Mutating a minibinder against a DUF3783 domain-containing protein

The site on this Eubacteriales DUF3783 domain-containing protein poses a mixed chemical problem. A strand offers backbone hydrogen bonds, while the helices around it place greasy methionines and leucines among charged side chains, all of which a 71-residue minibinder has to accommodate.

Target sequence: MGMLLAYELEKGTERELKDLAAALGHQVKIVGSSNYGDPLGYVAGIAGFKKSGIRDTEGKLGSEMLVFCGLDREAMDLLLAGLRERKLQIPLKAVITPHNIQWTSRMLYQELKKEHETMTAMKKSPL

Starting binder sequence: MARAEFDRVVLRADGSVESREVVTAPVAEIFDESEDRIVKPDPETGRDRFAFLGAAGPDGTRVEYFRRRDR

Structure prediction before any mutation:
């Protein structure tokens, strides 16, 4: 059983994601901006992580984001296939790892946005 | 078309690396060939990297592309 952290999804996408996750046996947590300044481990409910005590004040992220926690390879493959079958396009996706588990959602978002924008710009380059 | 270097990693069904090679390709083609994009650990180094995920084959084999930086 894994945990999906969902950020700023359109309502239809959120509903479809919850249905898919339930069918596959995973929990979905809708993350609100009040928690964007907390460690990912805390947001995912992992023992040993606490609220930061620092409130994020920068408002909405501005894009849909989906973060995966505690899914093994087979589970991840099935989930991603389900997203494709339902045509749920969530451009910013990441796995919680020992490297980023201490990051805040805001920090993760900024890194994913940077990577996504770089690759998208290269995709559109005419030459 | 913009071209970049990628680590092309072929994974067996169990997640082990079957092969890894450096390829240069148009970024647009890697987008078209991939089913998903996700930041995940490189299967050999464990470092978080931006990955383009290809389709799983009938035997569970799949191809993943990790963008290399020019350095």
């Amino acid at each position: 059983m894994g945990m999906l952290l969902a950020y700023e999804l359109e309502k239809g996408t959120e509903r479809e994601l919850k249905d898919l996750a339930a069918a596959l046996g995973h929990q979905v947590k809708i993350v609100g901006s009040s928690n964007y300044g907390d460690p990912l481990g805390y947001v995912a409910g992992i023992a040993g992580f606490k609220k930061s005590g620092i409130r994020d004040t920068e408002g909405k992220l501005g894009s849909e984001m989906l973060v995966f926690c505690g899914l093994d390879r087979e589970a991840m493959d099935l989930l991603l296939a389900g997203l494709r079958e339902r045509k749920l396009q969530i451009p910013l996706k990441a796995v919680i790892t020992p490297h980023n588990i201490q990051w805040t959602s805001r920090m993760l978002y900024q890194e994913l946005k940077k990577e996504h924008e770089t690759m998208t710009a290269m995709k559109k380059s005419p030459l | 078309m913009a071209r970049a270097e990628f680590d092309r990693v072929v994974l067996r069904a169990d997640g082990s690396v079957e092969s890894r090679e450096v390829v240069t390709a148009p970024v647009a083609e890697i987008f078209d060939e991939s089913e998903d994009r996700i930041v995940k650990p490189d299967p050999e180094t464990g470092r978080d990297r931006f990955a383009f995920l290809g389709a799983a084959g009938p035997d569970g084999t799949r191809v993943e592309y990790f963008r290399r930086r020019d350095r």

All structures here are predicted, and every effect on binding is judged from a model's assessment of the interface, with nothing measured.

At the start, the binder's third strand pairs with the target backbone at Lys93 and Val95. Its first helix and its fourth and fifth strands meet the target helix bearing Glu115, Met119, Met122 and Lys123.

Trial 1 changes binder valine 27 to tyrosine and arginine 67 to histidine, and predicted affinity decreases. In the first helix, Val27 rests against target Met122 and Lys123, whereas tyrosine trades Lys123 for Met119 and hydrogen bonds to Glu115. Position 67, in the fifth strand, leaves target Met119 and also bonds to Glu115. Binder Phe52 loses Met119 too, so poorer coverage of that methionine may contribute, though neither mutation can be blamed alone.

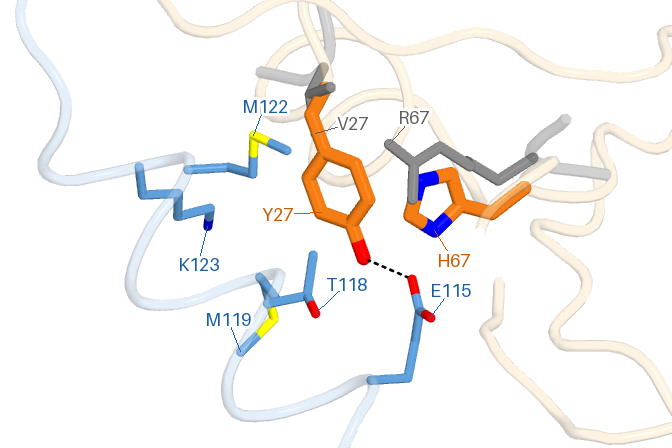
Valine 27 to tyrosine and arginine 67 to histidine, with old side chains gray, new ones orange, and target residues including Glu115 and Met119 blue. The close-ups each come from a single predicted structure, whose polar contacts are dashed; the description keeps to bonds found in a majority of the models.

Trial 2 shortens binder glutamate 35 to aspartate, which is expected to reduce affinity sharply. The third-strand glutamate lies against target Arg84 and forms a salt bridge with it. The variant cannot be placed reliably on the target, but since the charge is conserved, lost reach is a plausible cause.

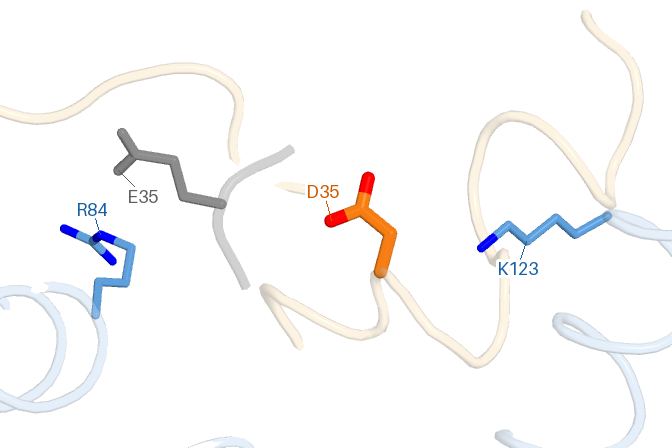
Glutamate 35 to aspartate, overlaid on the earlier pose, with target Arg84 and Lys123.

In trial 3, binder arginine 62 to glutamate is far inferior by the score. The fifth-strand arginine forms a salt bridge with target Asp77, which a glutamate would presumably repel. That remains an inference, because the model finds no dependable arrangement for this complex.

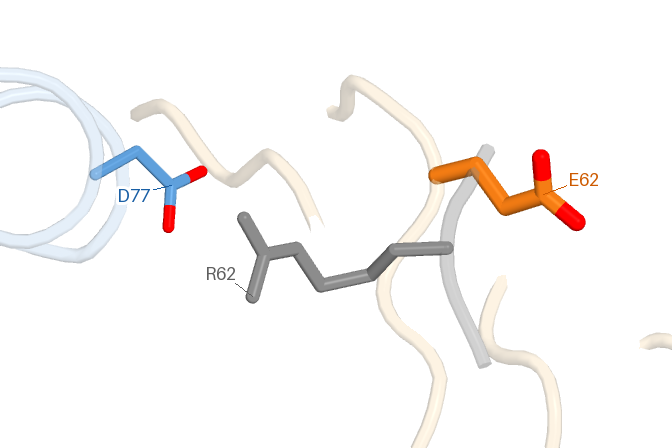
Arginine 62 to glutamate, overlaid on the earlier pose, with target Asp77.

Trial 4 combines binder glycine 15 to aspartate with aspartate 36 to tyrosine, and predicted binding is greatly reduced. The new loop aspartate gains a salt bridge to target Arg73. In the third strand, Tyr36 hydrogen bonds to the backbone of target Leu80 but gives up salt bridges to Arg84 and Lys93. That loss may outweigh the gains, although the mutations are not separated.

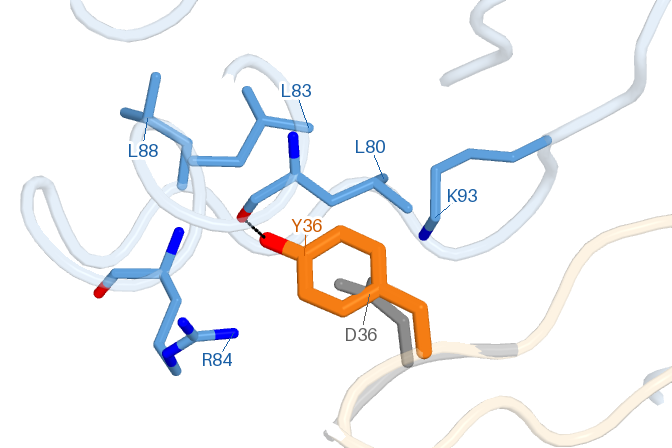
Aspartate 36 to tyrosine, with target Leu80, Arg84 and Lys93.

Trial 5 changes binder aspartate 48 to serine, and predicted affinity increases. This fourth-strand position keeps its hydrogen bond to target Thr97 while no longer pressing against it, and binder Pro41 gains contact with target Val95. A smaller, neutral side chain may let the neighbouring strand settle closer. This variant replaces the starting design as the running best.

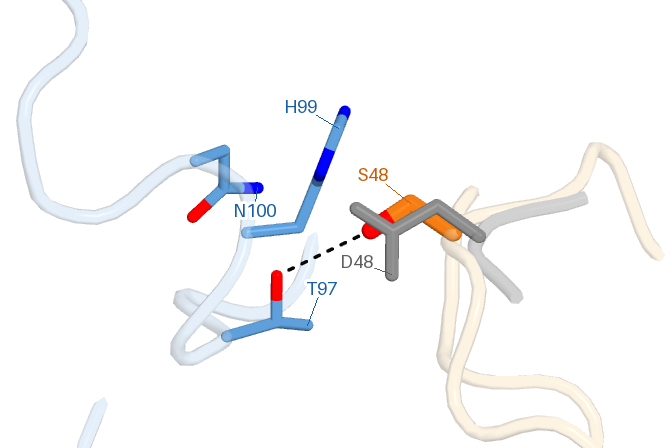
Aspartate 48 to serine, with target Thr97, His99 and Asn100.

Trial 6 pairs binder glutamate 33 to arginine with arginine 67 to histidine, and predicted binding is improved. Helix position 33 has no lasting target contact in either form. His67 stays on target Met119 without the salt bridge to Glu115 that arginine makes in the running best, and binder Ser48 loses its hydrogen bond. These contacts do not explain the gain, and neither mutation can claim it alone. Both are carried forward.

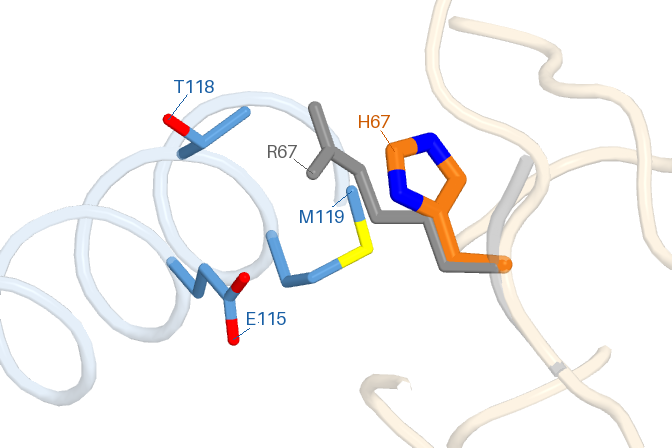
Arginine 67 to histidine, with target Glu115, Thr118 and Met119.

With binder valine 27 to tryptophan in trial 7, predicted affinity decreases steeply. The indole adds target Met119 to the existing Met122 and Lys123 contacts, but elsewhere binder Lys40 and Arg62 lose their packing against target Val95 and Asp77, respectively. As with tyrosine, a bulky ring here may shift how the binder sits.

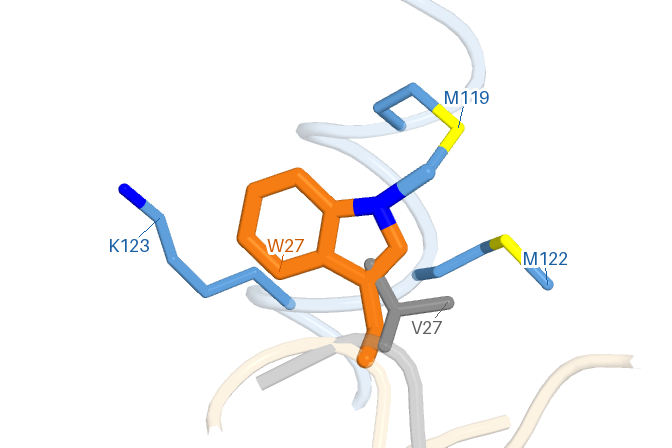
Valine 27 to tryptophan, with target Met119, Met122 and Lys123.

Trial 8, binder phenylalanine 52 to glycine, is expected to reduce affinity greatly. The ring covers target Met119, while glycine makes no persistent contact. Glycine also favors strands poorly, so the mutation may both remove hydrophobic packing and loosen the fourth strand.

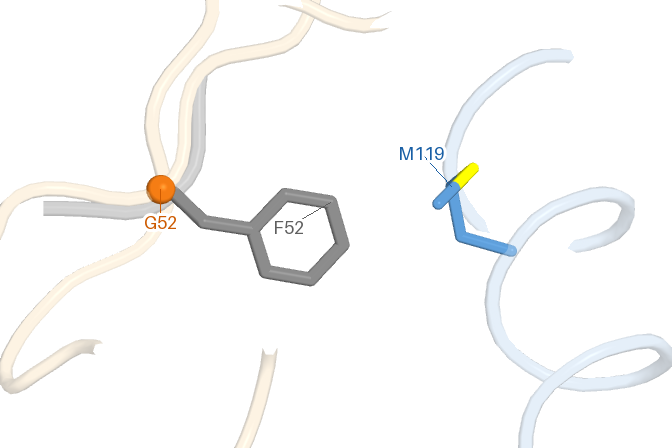
Phenylalanine 52 to glycine, with target Met119.

Trial 9 changes binder aspartate 36 to serine and is inferior by the score. Serine touches target Leu80 but cannot replace the salt bridges to Arg84 and Lys93. Made alone, this mutation supports the idea that these basic residues favor a carboxylate between them.

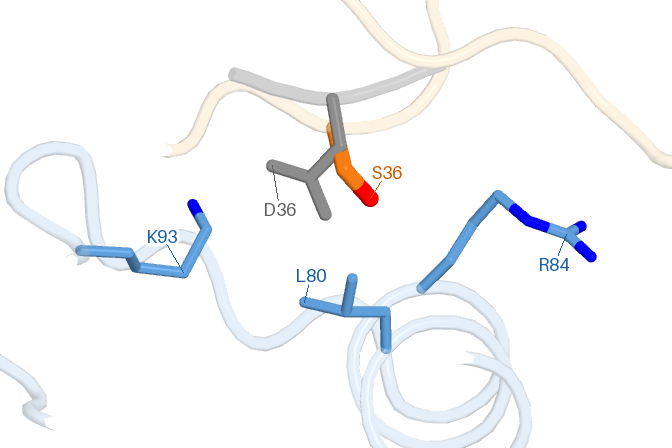
Aspartate 36 to serine, with target Leu80, Arg84 and Lys93.

In trial 10, binder valine 39 to methionine is expected to enhance affinity. Both residues make the third strand's backbone hydrogen bonds to target Lys93 and Val95, and both contact Ala94 and Leu112. The gains appear elsewhere, as binder Phe6, Ile38 and Phe50 reach target Met119, Val95 and Leu112, respectively. The longer, flexible side chain may allow a snugger hydrophobic fit overall. Met39 joins the running best.

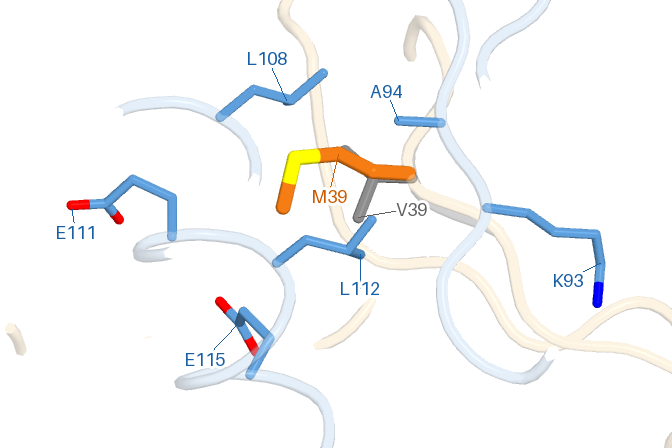
Valine 39 to methionine, with target Lys93, Ala94, Leu108 and Leu112.

Trial 11 changes binder serine 48 to lysine, and predicted binding is strongly reduced. Serine only grazes the target loop around Thr97, whereas lysine extends to target Trp103. Binder Asp36 loses its salt bridge to target Arg84, and binder Ala13 its backbone hydrogen bond to target Arg73, suggesting that the long, charged chain disturbs the wider interface.

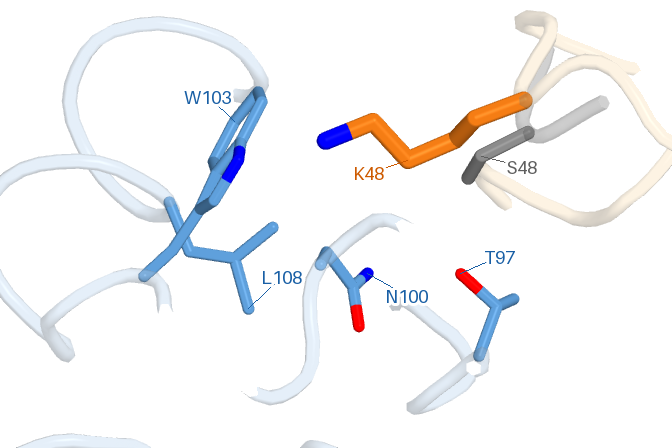
Serine 48 to lysine, with target Thr97, Asn100 and Trp103.

Trial 12 repeats binder phenylalanine 52 to glycine, now with Met39 present, and the result is again far inferior by the score. The contact with target Met119 disappears, and binder Phe50 also comes away from target Leu112 and His116. Phe52 may therefore help position the neighbouring ring.

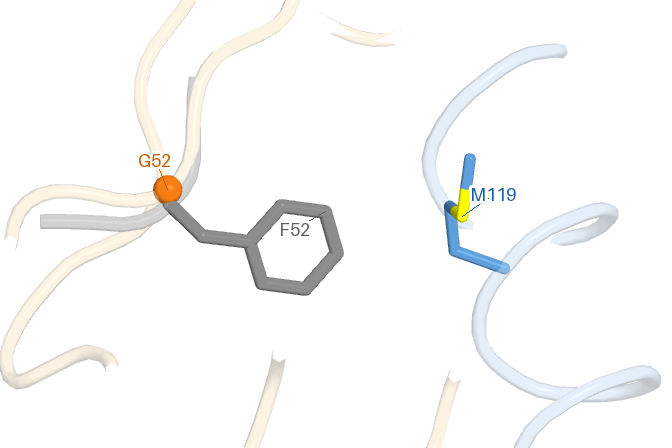
Phenylalanine 52 to glycine, shown beside target Met119.

Trial 13 brings together binder alanine 28 to valine and lysine 40 to arginine, leaving predicted binding essentially unchanged. Val28 in the helix and Arg40 in the third strand firm up marginal contacts with target Lys123 and Val95, respectively. However, the new arginine sits near the positive charge of target Arg73, so gains and costs may cancel. Neither mutation is kept.

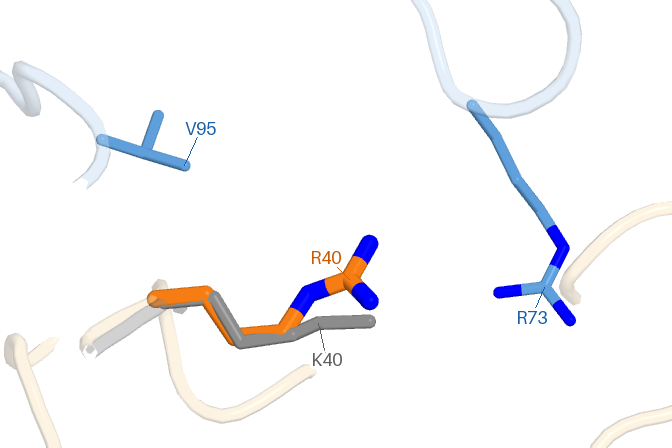
Lysine 40 to arginine, with target Arg73 and Val95.

In trial 14, binder phenylalanine 31 to leucine makes little difference to predicted affinity. This helix position keeps target Lys123 and loses Met119, while binder Asp32 gains a salt bridge to that lysine, perhaps in compensation. The running best retains Phe31.

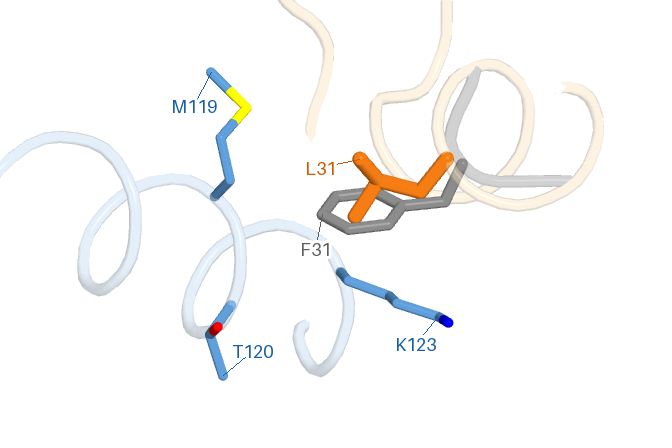
Phenylalanine 31 to leucine, with target Met119, Thr120 and Lys123.

Trial 15 changes binder glutamate 35 to methionine, and predicted affinity holds about level. Methionine still lies along target Arg84, without a salt bridge. Taken with the aspartate result, this suggests that length and packing matter more here than charge. Glu35 stays.

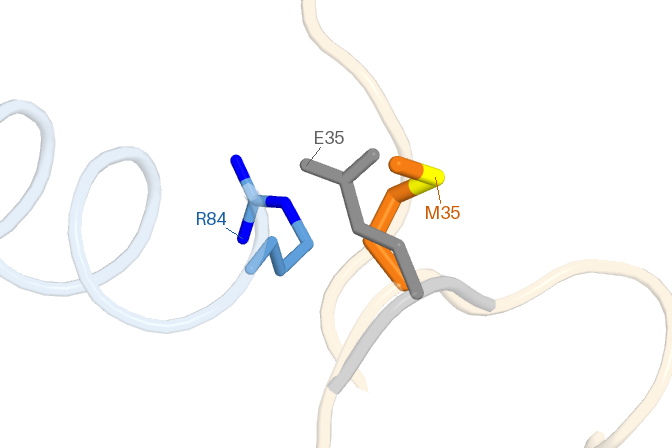
Glutamate 35 to methionine, with target Arg84.

After binder alanine 2 to serine in trial 16, predicted binding is about the same. Serine keeps the contact with target Met122 and adds hydrogen bonds to Ser125 and the Leu127 backbone. Bonds between chain ends, probably mobile and exposed to water, may be worth little. The mutation is not retained.

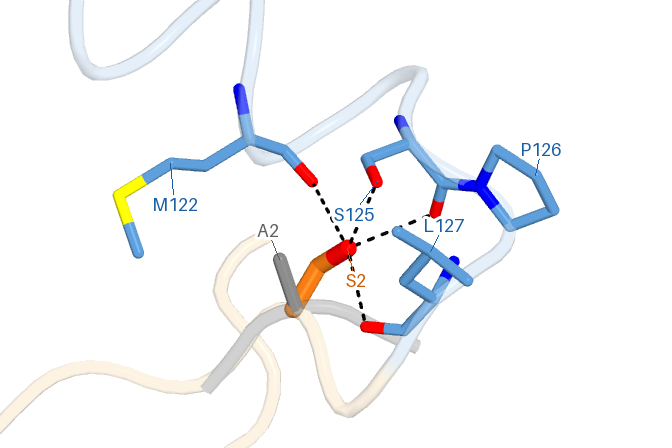
Alanine 2 to serine, with target Met122, Ser125 and Leu127.

Trial 17, binder serine 48 to alanine, is roughly equivalent by the score. Alanine rests on target Thr97, which serine only brushes. The hydroxyl thus seems dispensable, and a preference for a small, uncharged residue fits every variant at this position. Ser48 remains.

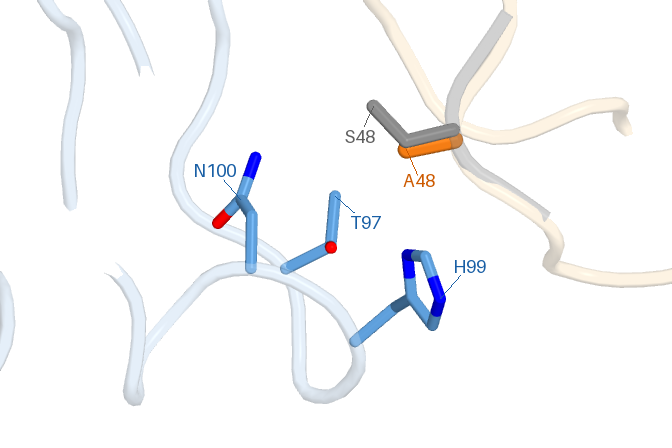
Serine 48 to alanine, with target Thr97, His99 and Asn100.

Trial 18 changes binder histidine 67 to tyrosine, with no appreciable shift in predicted affinity. Tyrosine preserves the packing against target Met119 and drops histidine's hydrogen bond to Glu115, suggesting that either ring serves. His67 is kept.

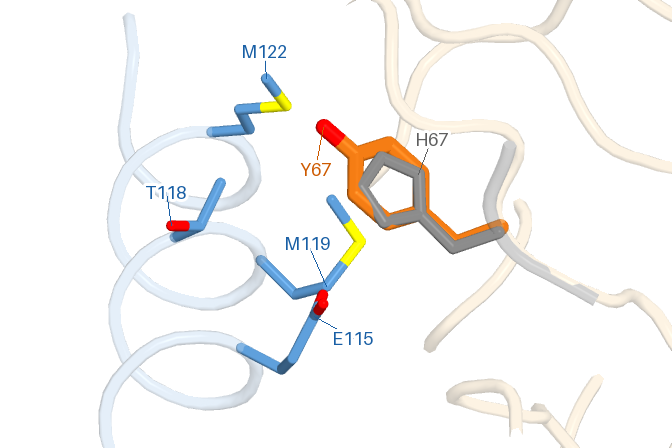
Histidine 67 to tyrosine, with target Glu115, Met119 and Met122.

The overall best is the design from trial 10, carrying glutamate 33 to arginine, valine 39 to methionine, aspartate 48 to serine and arginine 67 to histidine. It is far superior to the start by the score, and its interface is predicted with confidence.

Final binder sequence: MARAEFDRVVLRADGSVESREVVTAPVAEIFDRSEDRIMKPDPETGRSRFAFLGAAGPDGTRVEYFHRRDR

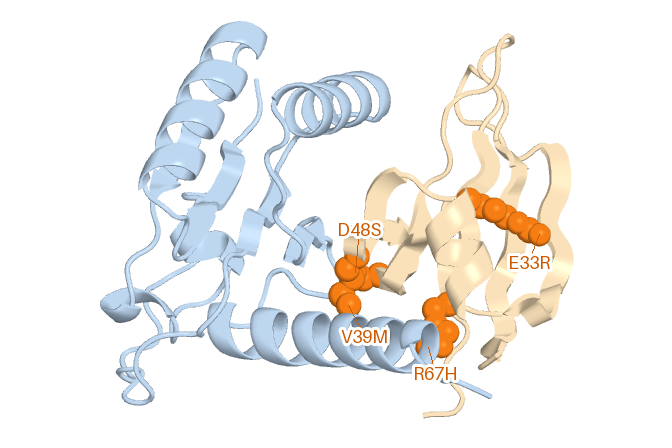
The whole final complex, with the target pale blue, the binder pale orange and side chains that differ from the start as orange spheres.

The predictions favor a binder whose third strand pairs with target Lys93 and Val95, supported by hydrophobic Ile38 and by methionine rather than valine at binder position 39. Around target Met119 they favor a hydrophobic cluster that keeps binder Phe52 beside Phe50, with a compact valine at 27. Binder position 31 accepts phenylalanine or leucine, and 67 accepts histidine or tyrosine.

Among the polar contacts, the predictions favor binder Asp36 facing target Arg84 and Lys93, and binder Arg62 facing target Asp77. Binder position 35 appears to need reach more than charge, and 48 a small, neutral side chain. They argue against large aromatics at 27, aspartate at 35, loss of the carboxylate at 36, lysine at 48, glycine at 52 and charge reversal at 62.